Target, a helix-turn-helix transcriptional regulator from Streptosporangiales: MNASEESNSTADEAWDPDWQLVGLRLRTAREYLNFAQQYVSDATGIPRTAISEIERGARKVDSLELRKLAKLYRKPIGFFLDQDADAAEADHAALMLARTLGPLTDNDREQVLKFAEFLQSAYAARQEEDAR

Starting binder, a 120-residue nanobody (VHH): QVQLQESGGGLVQAGGSLRLSCAASGSDFIPFDTGWYRQAPGKQRELLASIFSDGTTRYADSVKDRFTISRDNAKNTVYLQINSLKPEDTAVYYCNSEYDSGSGRSYDYWGQGTQVTVSS

Computed backbone of the complex, before any changes:
Amino acid sequence: MNASEESNSTADEAWDPDWQLVGLRLRTAREYLNFAQQYVSDATGIPRTAISEIERGARKVDSLELRKLAKLYRKPIGFFLDQDADAAEADHAALMLARTLGPLTDNDREQVLKFAEFLQSAYAARQEEDAR
Amino acid sequence: QVQLQESGGGLVQAGGSLRLSCAASGSDFIPFDTGWYRQAPGKQRELLASIFSDGTTRYADSVKDRFTISRDNAKNTVYLQINSLKPEDTAVYYCNSEYDSGSGRSYDYWGQGTQVTVSS
Repeated sequence: MNASEESNSTADEAWDPDWQLVGLRLRTAREYLNFAQQYVSDATGIPRTAISEIERGARKVDSLELRKLAKLYRKPIGFFLDQDADAAEADHAALMLARTLGPLTDNDREQVLKFAEFLQSAYAARQEEDAR
Repeated sequence: QVQLQESGGGLVQAGGSLRLSCAASGSDFIPFDTGWYRQAPGKQRELLASIFSDGTTRYADSVKDRFTISRDNAKNTVYLQINSLKPEDTAVYYCNSEYDSGSGRSYDYWGQGTQVTVSS
């Protein structure tokens, strides 16, 4: 009965690291194209609230939904589903850096890096984020 | 610049209740979607409840019967009512609010968190 098997530590159902990465990849692709969530909703028939939940990793995207999103974003489905754990972790960090640093001055970049570190520490806050 | 501030945490006995607040301040903050999360020592942060721009709410199964999320637009505040508290609810509670810039880019804001400690 230990919930640690499925809904804890490494594979929590509501906040699963794999689904967080899939969601971040989807969100990044949408933002790269400058699509609002409502536009994607209108184009795919997926409710906007579901797109929001999927992008946060709070909701698993099903295969038909992913096919629609991948088609709209002009990416192969495999782009969003990379299952290599090392590559997935590197992709997450790279995506966060791209969203944080690209448009900034040096001073603003430092501030956004602190915010990115906060988000990373919230995700990886398994007591390893104590380099502060 | 938008800032979120959680409040309402504290020490409470098992079976008790608290109301957490997430107040937004800044020049023109109107959140689209707001979520409440918690993180207990040694565990990953988990999403507990969300309230979306259209008023729709959603709850994690683990808290569905005990927690209620609501919003007061006049006060620019989202609340989480947490009832029938158990020691396993002890955690830091965070709010997150998404703000859509209108250019297709979404921005997330996080509060600093408020501690809830439930004694048995």

The site was a largely helical, arginine-rich surface of the target, comprising Arg27, Arg30, Arg48, Arg56 and Arg99, interspersed with glutamates and polar residues and including a short loop from Asn34 to Ala36. Numbering is sequential along each chain and follows no antibody scheme. All structures and outcomes were computational predictions, and none was measured.

In the starting complex, binder Asp33 (CDR1) formed a salt bridge with target Arg48. In CDR2, Phe52 rested against target Thr49, Ser52 and Glu53, while binder Arg58 paired with that same glutamate. CDR3 contributed hydrogen bonds through Gly104 and Ser106, and salt bridges from Glu98 to target Arg56 and from Asp108 to target Arg27. Each trial mutated the incumbent, the best binder design up to that point.

## Trial 1

In simulations of the complex, the N96P/R105K variant was predicted to bind much less favorably than the starting design. Binder Asn96 had made no stable target contact, and Arg105 had only grazed target Glu31 and Arg99, yet the variant could not be placed reliably. Proline may have distorted the base of CDR3, although its effect was not isolated.

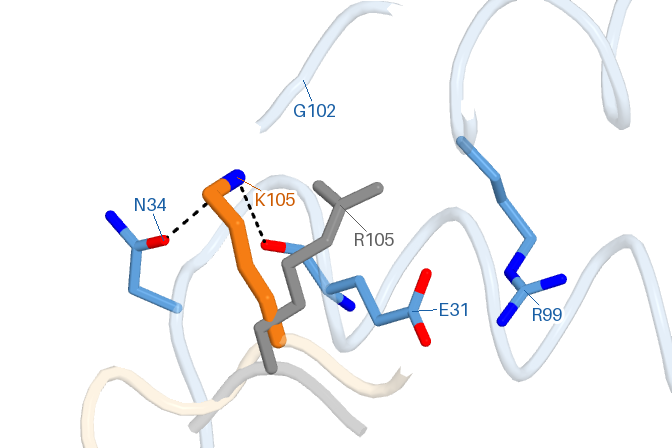
Close-up of R105K, with the old side chain in gray, the new one in orange, and target Glu31, Asn34 and Arg99 in blue. Throughout, dashed lines are the polar contacts of just the one model drawn; the text goes by what most predictions agree on, which may be fewer bonds.

## Trial 2

With E98D/S106L on the binder, predicted binding fell relative to the incumbent. Glu98 had paired with target Arg56, and the Ser106 side chain had hydrogen-bonded to target Arg30. No dependable pose emerged. Aspartate has a shorter reach and leucine lacks a hydroxyl, so either mutation could have removed a polar contact.

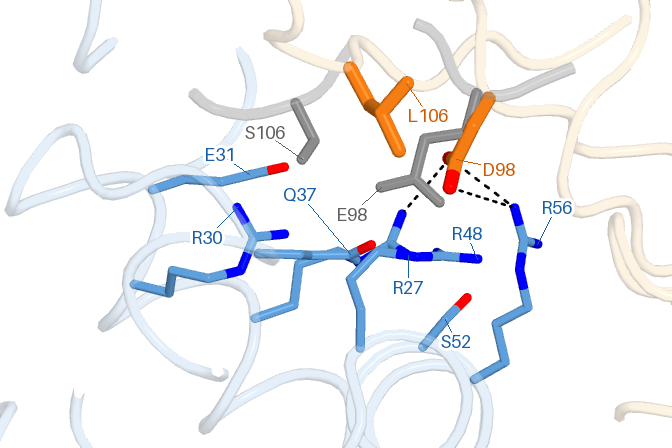
E98D/S106L, shown with target Arg27, Arg30, Glu31 and Arg56.

## Trial 3

D33Y/G104M/R105Y/S106K appeared to impair modelled binding, and the binder's position became uncertain. The mutations removed the carboxylate facing target Arg48 and the hydroxyl facing target Arg30, and added bulk to CDR3. A less acidic binder plausibly suited this basic site less well, but no single mutation could be blamed.

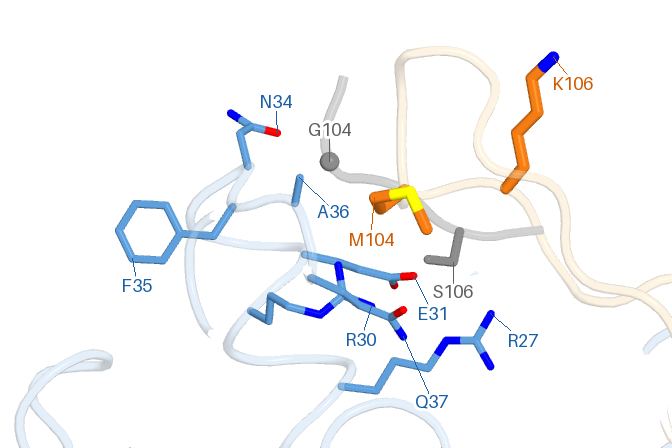
S106K/G104M superposed on the earlier design's pose, with target Arg27, Arg30, Glu31 and Asn34.

## Trial 4

In simulations, the I30S/G102S variant was predicted to bind more favorably than the incumbent and replaced it. Binder position 30 had no persistent target contact before or after, and Ser102 only brushed target Ala36. The pose shifted, however. Binder Asp100 gained a hydrogen bond to the backbone of target Gln38, while binder Asp33 lost its bond to target Ser52 and binder Glu98 its salt bridge with target Arg56. The benefit was probably indirect, perhaps arising from loop conformation.

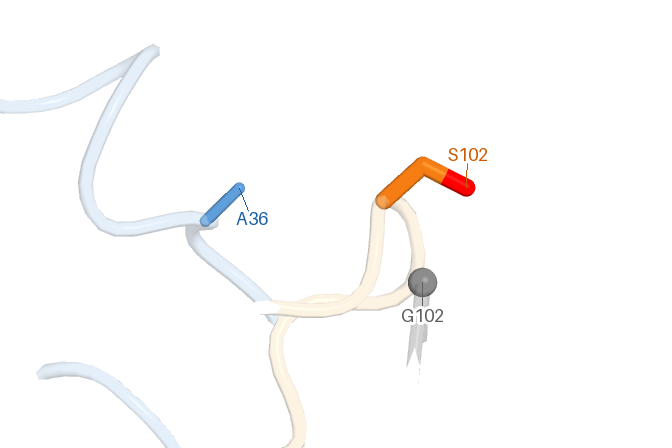
G102S, shown with target Ala36.

## Trial 5

Introducing E98L/S101D lowered predicted binding. In the incumbent, Glu98 had formed a salt bridge with target Arg27 and lain against target Arg56, whereas binder Ser101 scarcely met target Ala36. The variant had no well-defined pose. Leucine cannot pair with arginine, which offered one explanation, but the new aspartate may also have contributed.

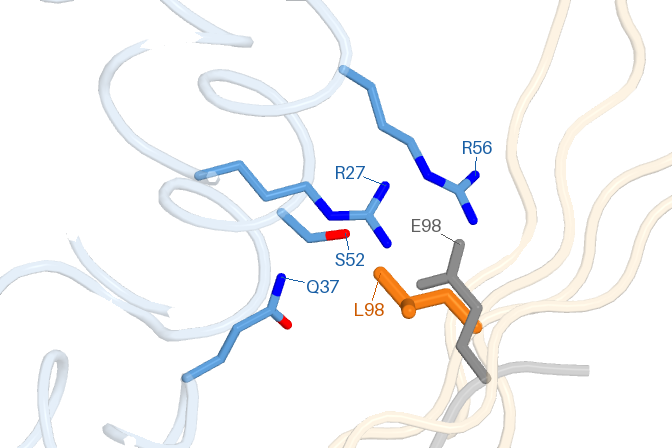
E98L, shown with target Arg27, Gln37, Ser52 and Arg56.

## Trial 6

D100N appeared to improve computed binding greatly and was carried forward. Asp100 had formed a salt bridge with target Arg30, packed against target Ala36 and Gln37, and hydrogen-bonded to the target backbone at Gln37 and Gln38. Asn100 engaged only target Gln37, through packing and a hydrogen bond. Elsewhere, binder Glu98 gained a hydrogen bond to target Ser52, and binder Ser106 settled against target Arg27. A neutral amide is cheaper to strip of water than a carboxylate and can also donate hydrogen bonds, which may have outweighed the lost salt bridge.

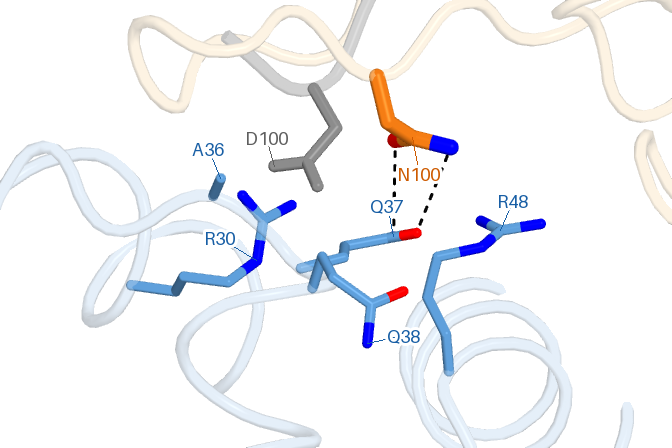
D100N, shown with target Arg30, Ala36, Gln37 and Gln38.

## Trial 7

The S106T variant was modelled to bind about as favorably as the incumbent, which was retained. Threonine preserved the packing against target Arg27, the hydrogen bond to target Arg30 and the backbone bond to target Glu31, consistent with its similar small, hydroxyl-bearing side chain. The backbone bond to target Arg99 disappeared without evident net cost, as did the links from binder Glu98 to target Ser52 and from binder Asp108 to target Arg27.

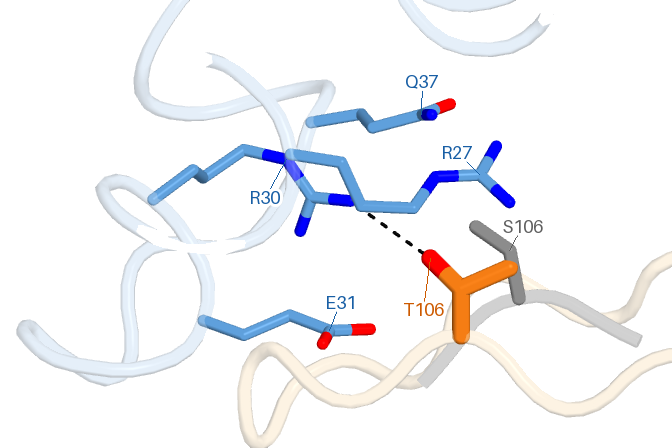
S106T, shown with target Arg27, Arg30, Glu31 and Gln37.

## Trial 8

With D54E/N100D, predicted binding declined. Binder Asp54 had hardly reached target Thr49, whereas the longer Glu54 formed a salt bridge with target Arg48. Binder Asp100 recovered its pairing with target Arg30, while binder Glu98 and Asp108 lost their respective links to target Ser52 and Arg27. Because N100D reversed the favorable mutation of trial 6, it was the likelier cause of the decline.

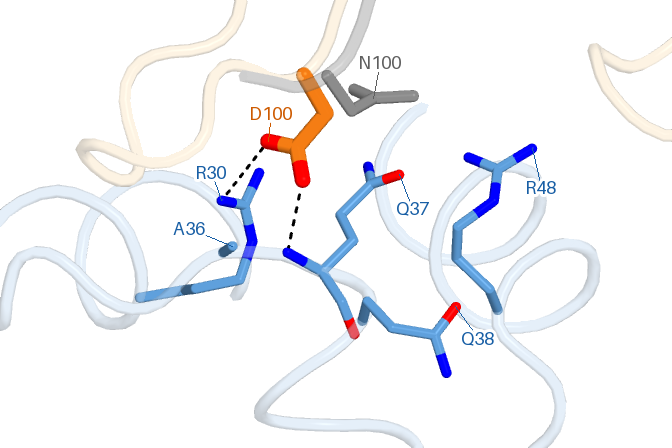
N100D, shown with target Arg30, Ala36, Gln37 and Gln38.

## Trial 9

S101K appeared to weaken modelled binding severely. Lysine, like serine, made only glancing contact with target Ala36, so the local contacts did not explain the result. Farther away, binder Ser106 lost its packing against target Arg27 and its backbone bond to target Arg99. Binder Glu98 gained a salt bridge with target Arg56 but approached the like-charged target Glu55. An added positive charge near this basic surface may have displaced the loop.

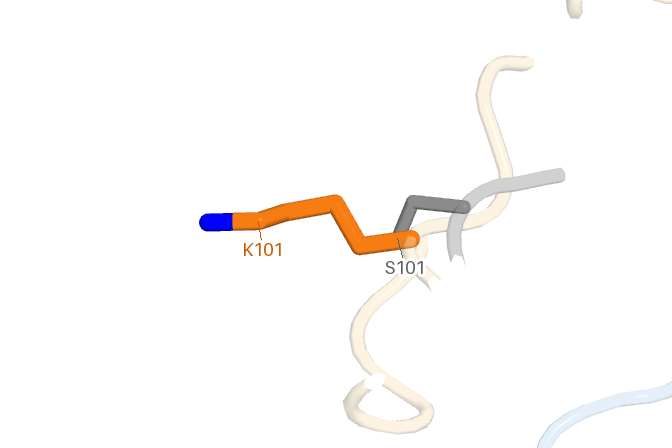
S101K, with no target residue near enough to be drawn.

## Trial 10

In the simulated complex, the D54E/S102P/S103G/S106T variant was predicted to bind more favorably and became the incumbent. Glu54 again reached target Arg48, and Thr106 kept all of the serine's contacts. Binder Pro102 and Gly103, like their predecessors, only skimmed target Ala36 and Asn34, respectively. Binder Ser50 gained a hydrogen bond to target Arg56, and binder Phe52 gained packing against target Ser52, although the links from binder Glu98 to target Ser52 and from binder Asp108 to target Arg27 were lost. The new salt bridge and a turn-favoring Pro-Gly pair were both plausible contributors, but could not be separated.

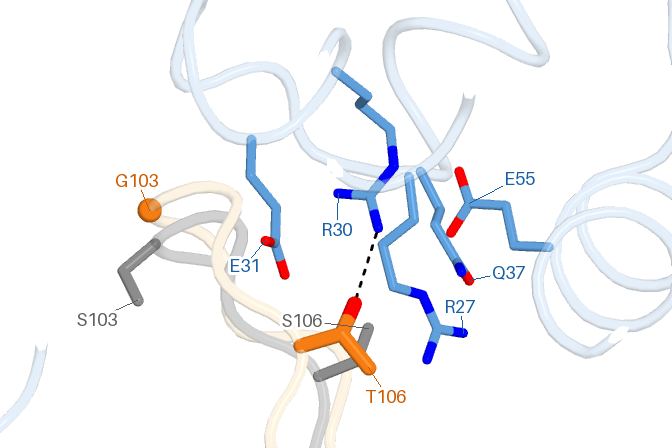
S106T/S103G, shown with target Arg27, Arg30, Glu31 and Gln37.

## Trial 11

D28P/E54D/G103S/T106S sent predicted binding sharply down. Shortening binder residue 54 broke the salt bridge with target Arg48, and binder Ser106 lacked the threonine's packing against target Arg27 and its backbone bond to target Arg99. Binder Phe52 also withdrew from target Ser52. Binder Glu98 and Asp108 recovered the links lost in trial 10, which evidently did not compensate. Pro28 made no lasting target contact but could have altered CDR1, so the three reversions were not necessarily the whole cause.

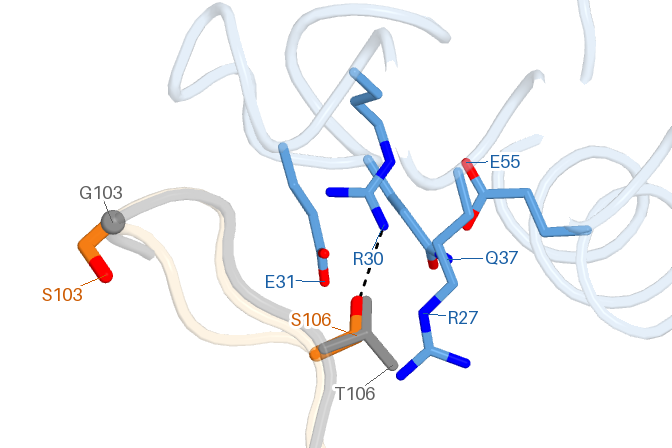
T106S/G103S, shown with target Arg27, Arg30, Glu31 and Gln37.

## Trial 12

F52R/R58Y/R105Y/D108L appeared to impair computed binding greatly, leaving no trustworthy pose. The mutations removed both the aromatic ring lying across target Thr49, Ser52 and Glu53 and the arginine paired with target Glu53. They also replaced binder Arg105, which by then hydrogen-bonded to the backbone of target Arg99 and leaned on target Pro103. Binder Asp108 had been only marginally involved. Several anchors were probably disrupted together.

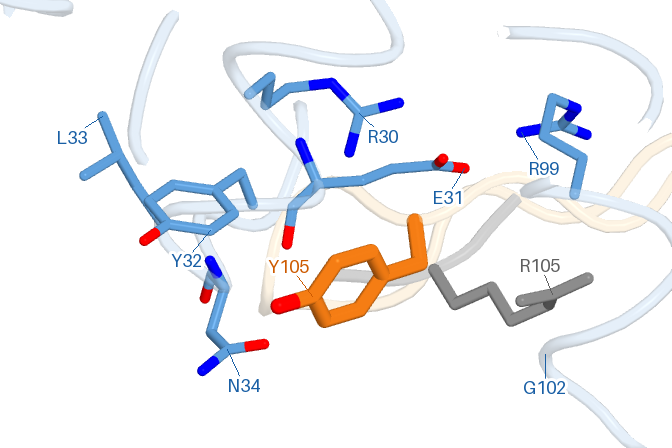
R105Y superposed on the earlier design's pose, with target Glu31, Tyr32, Asn34 and Arg99.

## Trial 13

In simulations, the G104F variant was predicted to bind far less favorably than the incumbent. Phe104 kept the glycine's backbone hydrogen bond to target Arg30 and added packing against target Asn34, but binder Asn100 lost both its hydrogen bond and its packing with target Gln37. Accommodating the ring may have strained the loop.

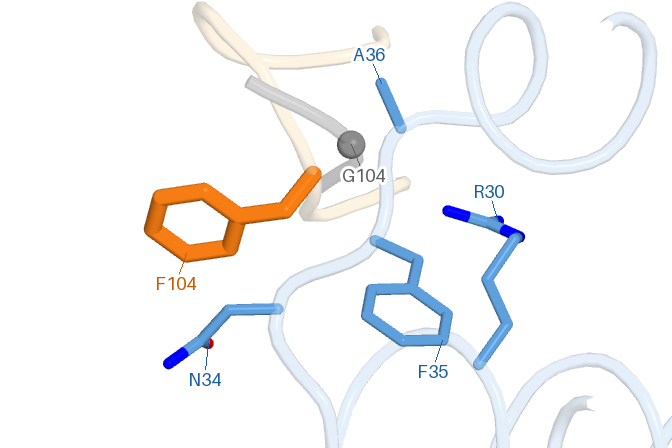
G104F, shown with target Arg30, Asn34, Phe35 and Ala36.

## Trial 14

With S50R/S53H/E54Y/S101R, predicted binding dropped steeply, and the binder could not be positioned with confidence. Ser50 had hydrogen-bonded to target Arg56 and Glu54 had paired with target Arg48, while binder Ser53 and Ser101 had been peripheral. Removing an acid and adding two arginines probably produced repulsion or crowding, although individual effects were unresolved.

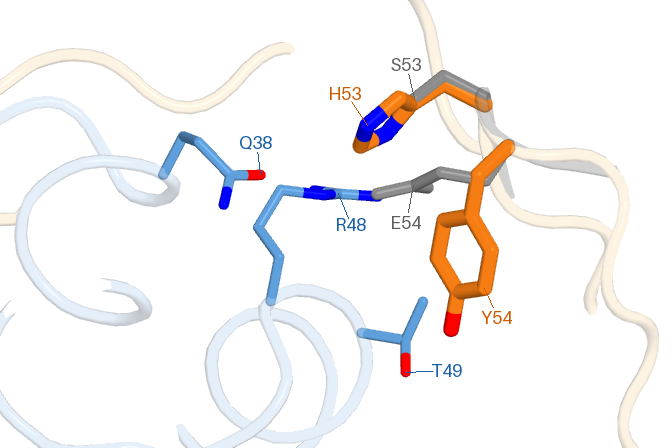
E54Y/S53H superposed on the earlier design's pose, with target Gln38, Arg48 and Thr49.

## Trial 15

G104Q appeared to reduce modelled binding drastically. Gln104 retained the backbone bond to target Arg30 and gained packing against target Asn34 and Phe35, so the contacts did not account for the loss. With both an aromatic and a polar replacement disfavored, the position seemed to require glycine's small size or backbone freedom.

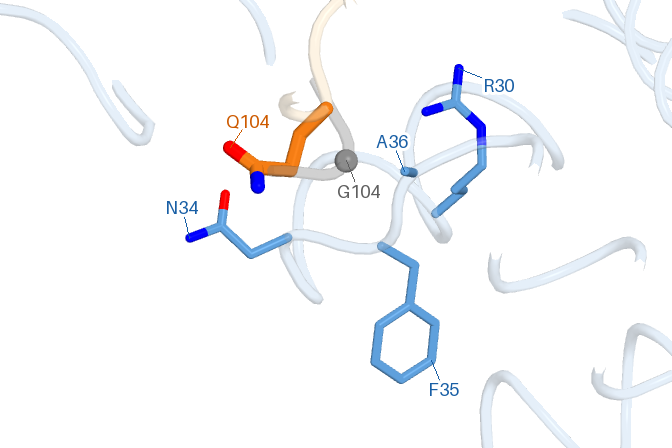
G104Q, shown with target Arg30, Asn34, Phe35 and Ala36.

## Trial 16

The N100K/S101W/G104F/T106Y variant was computed to bind much less favorably than the incumbent, and yielded no reliable pose. Large side chains replaced the asparagine bonded to target Gln37 and the threonine seated against target Arg27 and Arg30. G104F had been strongly detrimental alone, so the cost of the other three mutations remained uncertain.

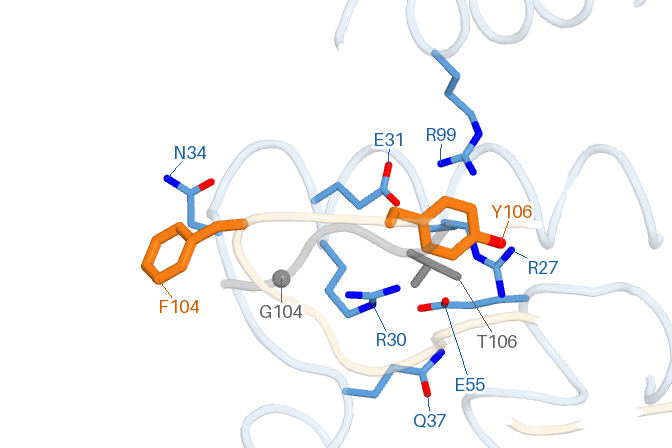
G104F/T106Y superposed on the earlier design's pose, with target Arg27, Arg30, Glu31 and Asn34.

## Final design and site preferences

The best design was that of trial 10, which was predicted to bind far more favorably than the start. Its net mutations were I30S/D54E/D100N/G102P/S103G/S106T.

Final binder: QVQLQESGGGLVQAGGSLRLSCAASGSDFSPFDTGWYRQAPGKQRELLASIFSEGTTRYADSVKDRFTISRDNAKNTVYLQINSLKPEDTAVYYCNSEYNSPGGRTYDYWGQGTQVTVSS

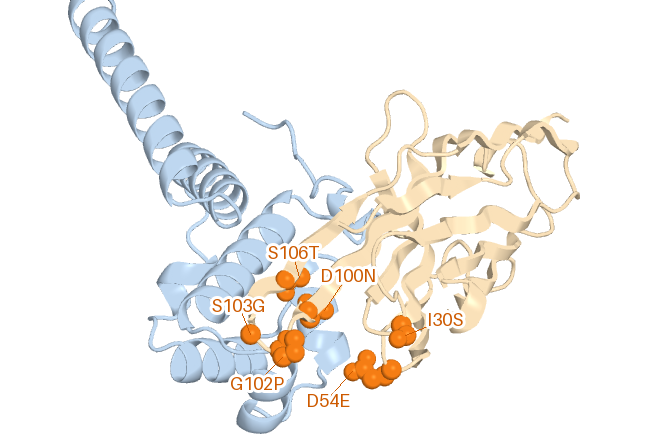
The whole final complex, with the target in pale blue, the binder in pale orange and side chains differing from the start as orange spheres.

The predictions favored a binder with acids placed opposite particular arginines: Asp33 and the longer Glu54 facing target Arg48, and Glu98 facing target Arg27. In CDR2, the preferred interface used a small hydroxyl at position 50 for target Arg56, an aromatic ring at 52 across target Thr49, Ser52 and Glu53, and an arginine at 58 for target Glu53. These preferences rested on modelled contacts and combined mutations, as did that for binder Arg105 beside target Arg99 and Pro103.

Single mutations gave firmer evidence in CDR3, where the predictions favored neutral asparagine over aspartate at 100, against target Gln37, and glycine at 104, beside target Arg30. Serine and threonine served about equally at 106, each offering a hydroxyl to target Arg30. The predictions disfavored larger residues at 104, lysine at 101, and combinations that removed charged anchors or added bulk and positive charge. An extra salt bridge or packing contact did not by itself signal better predicted binding.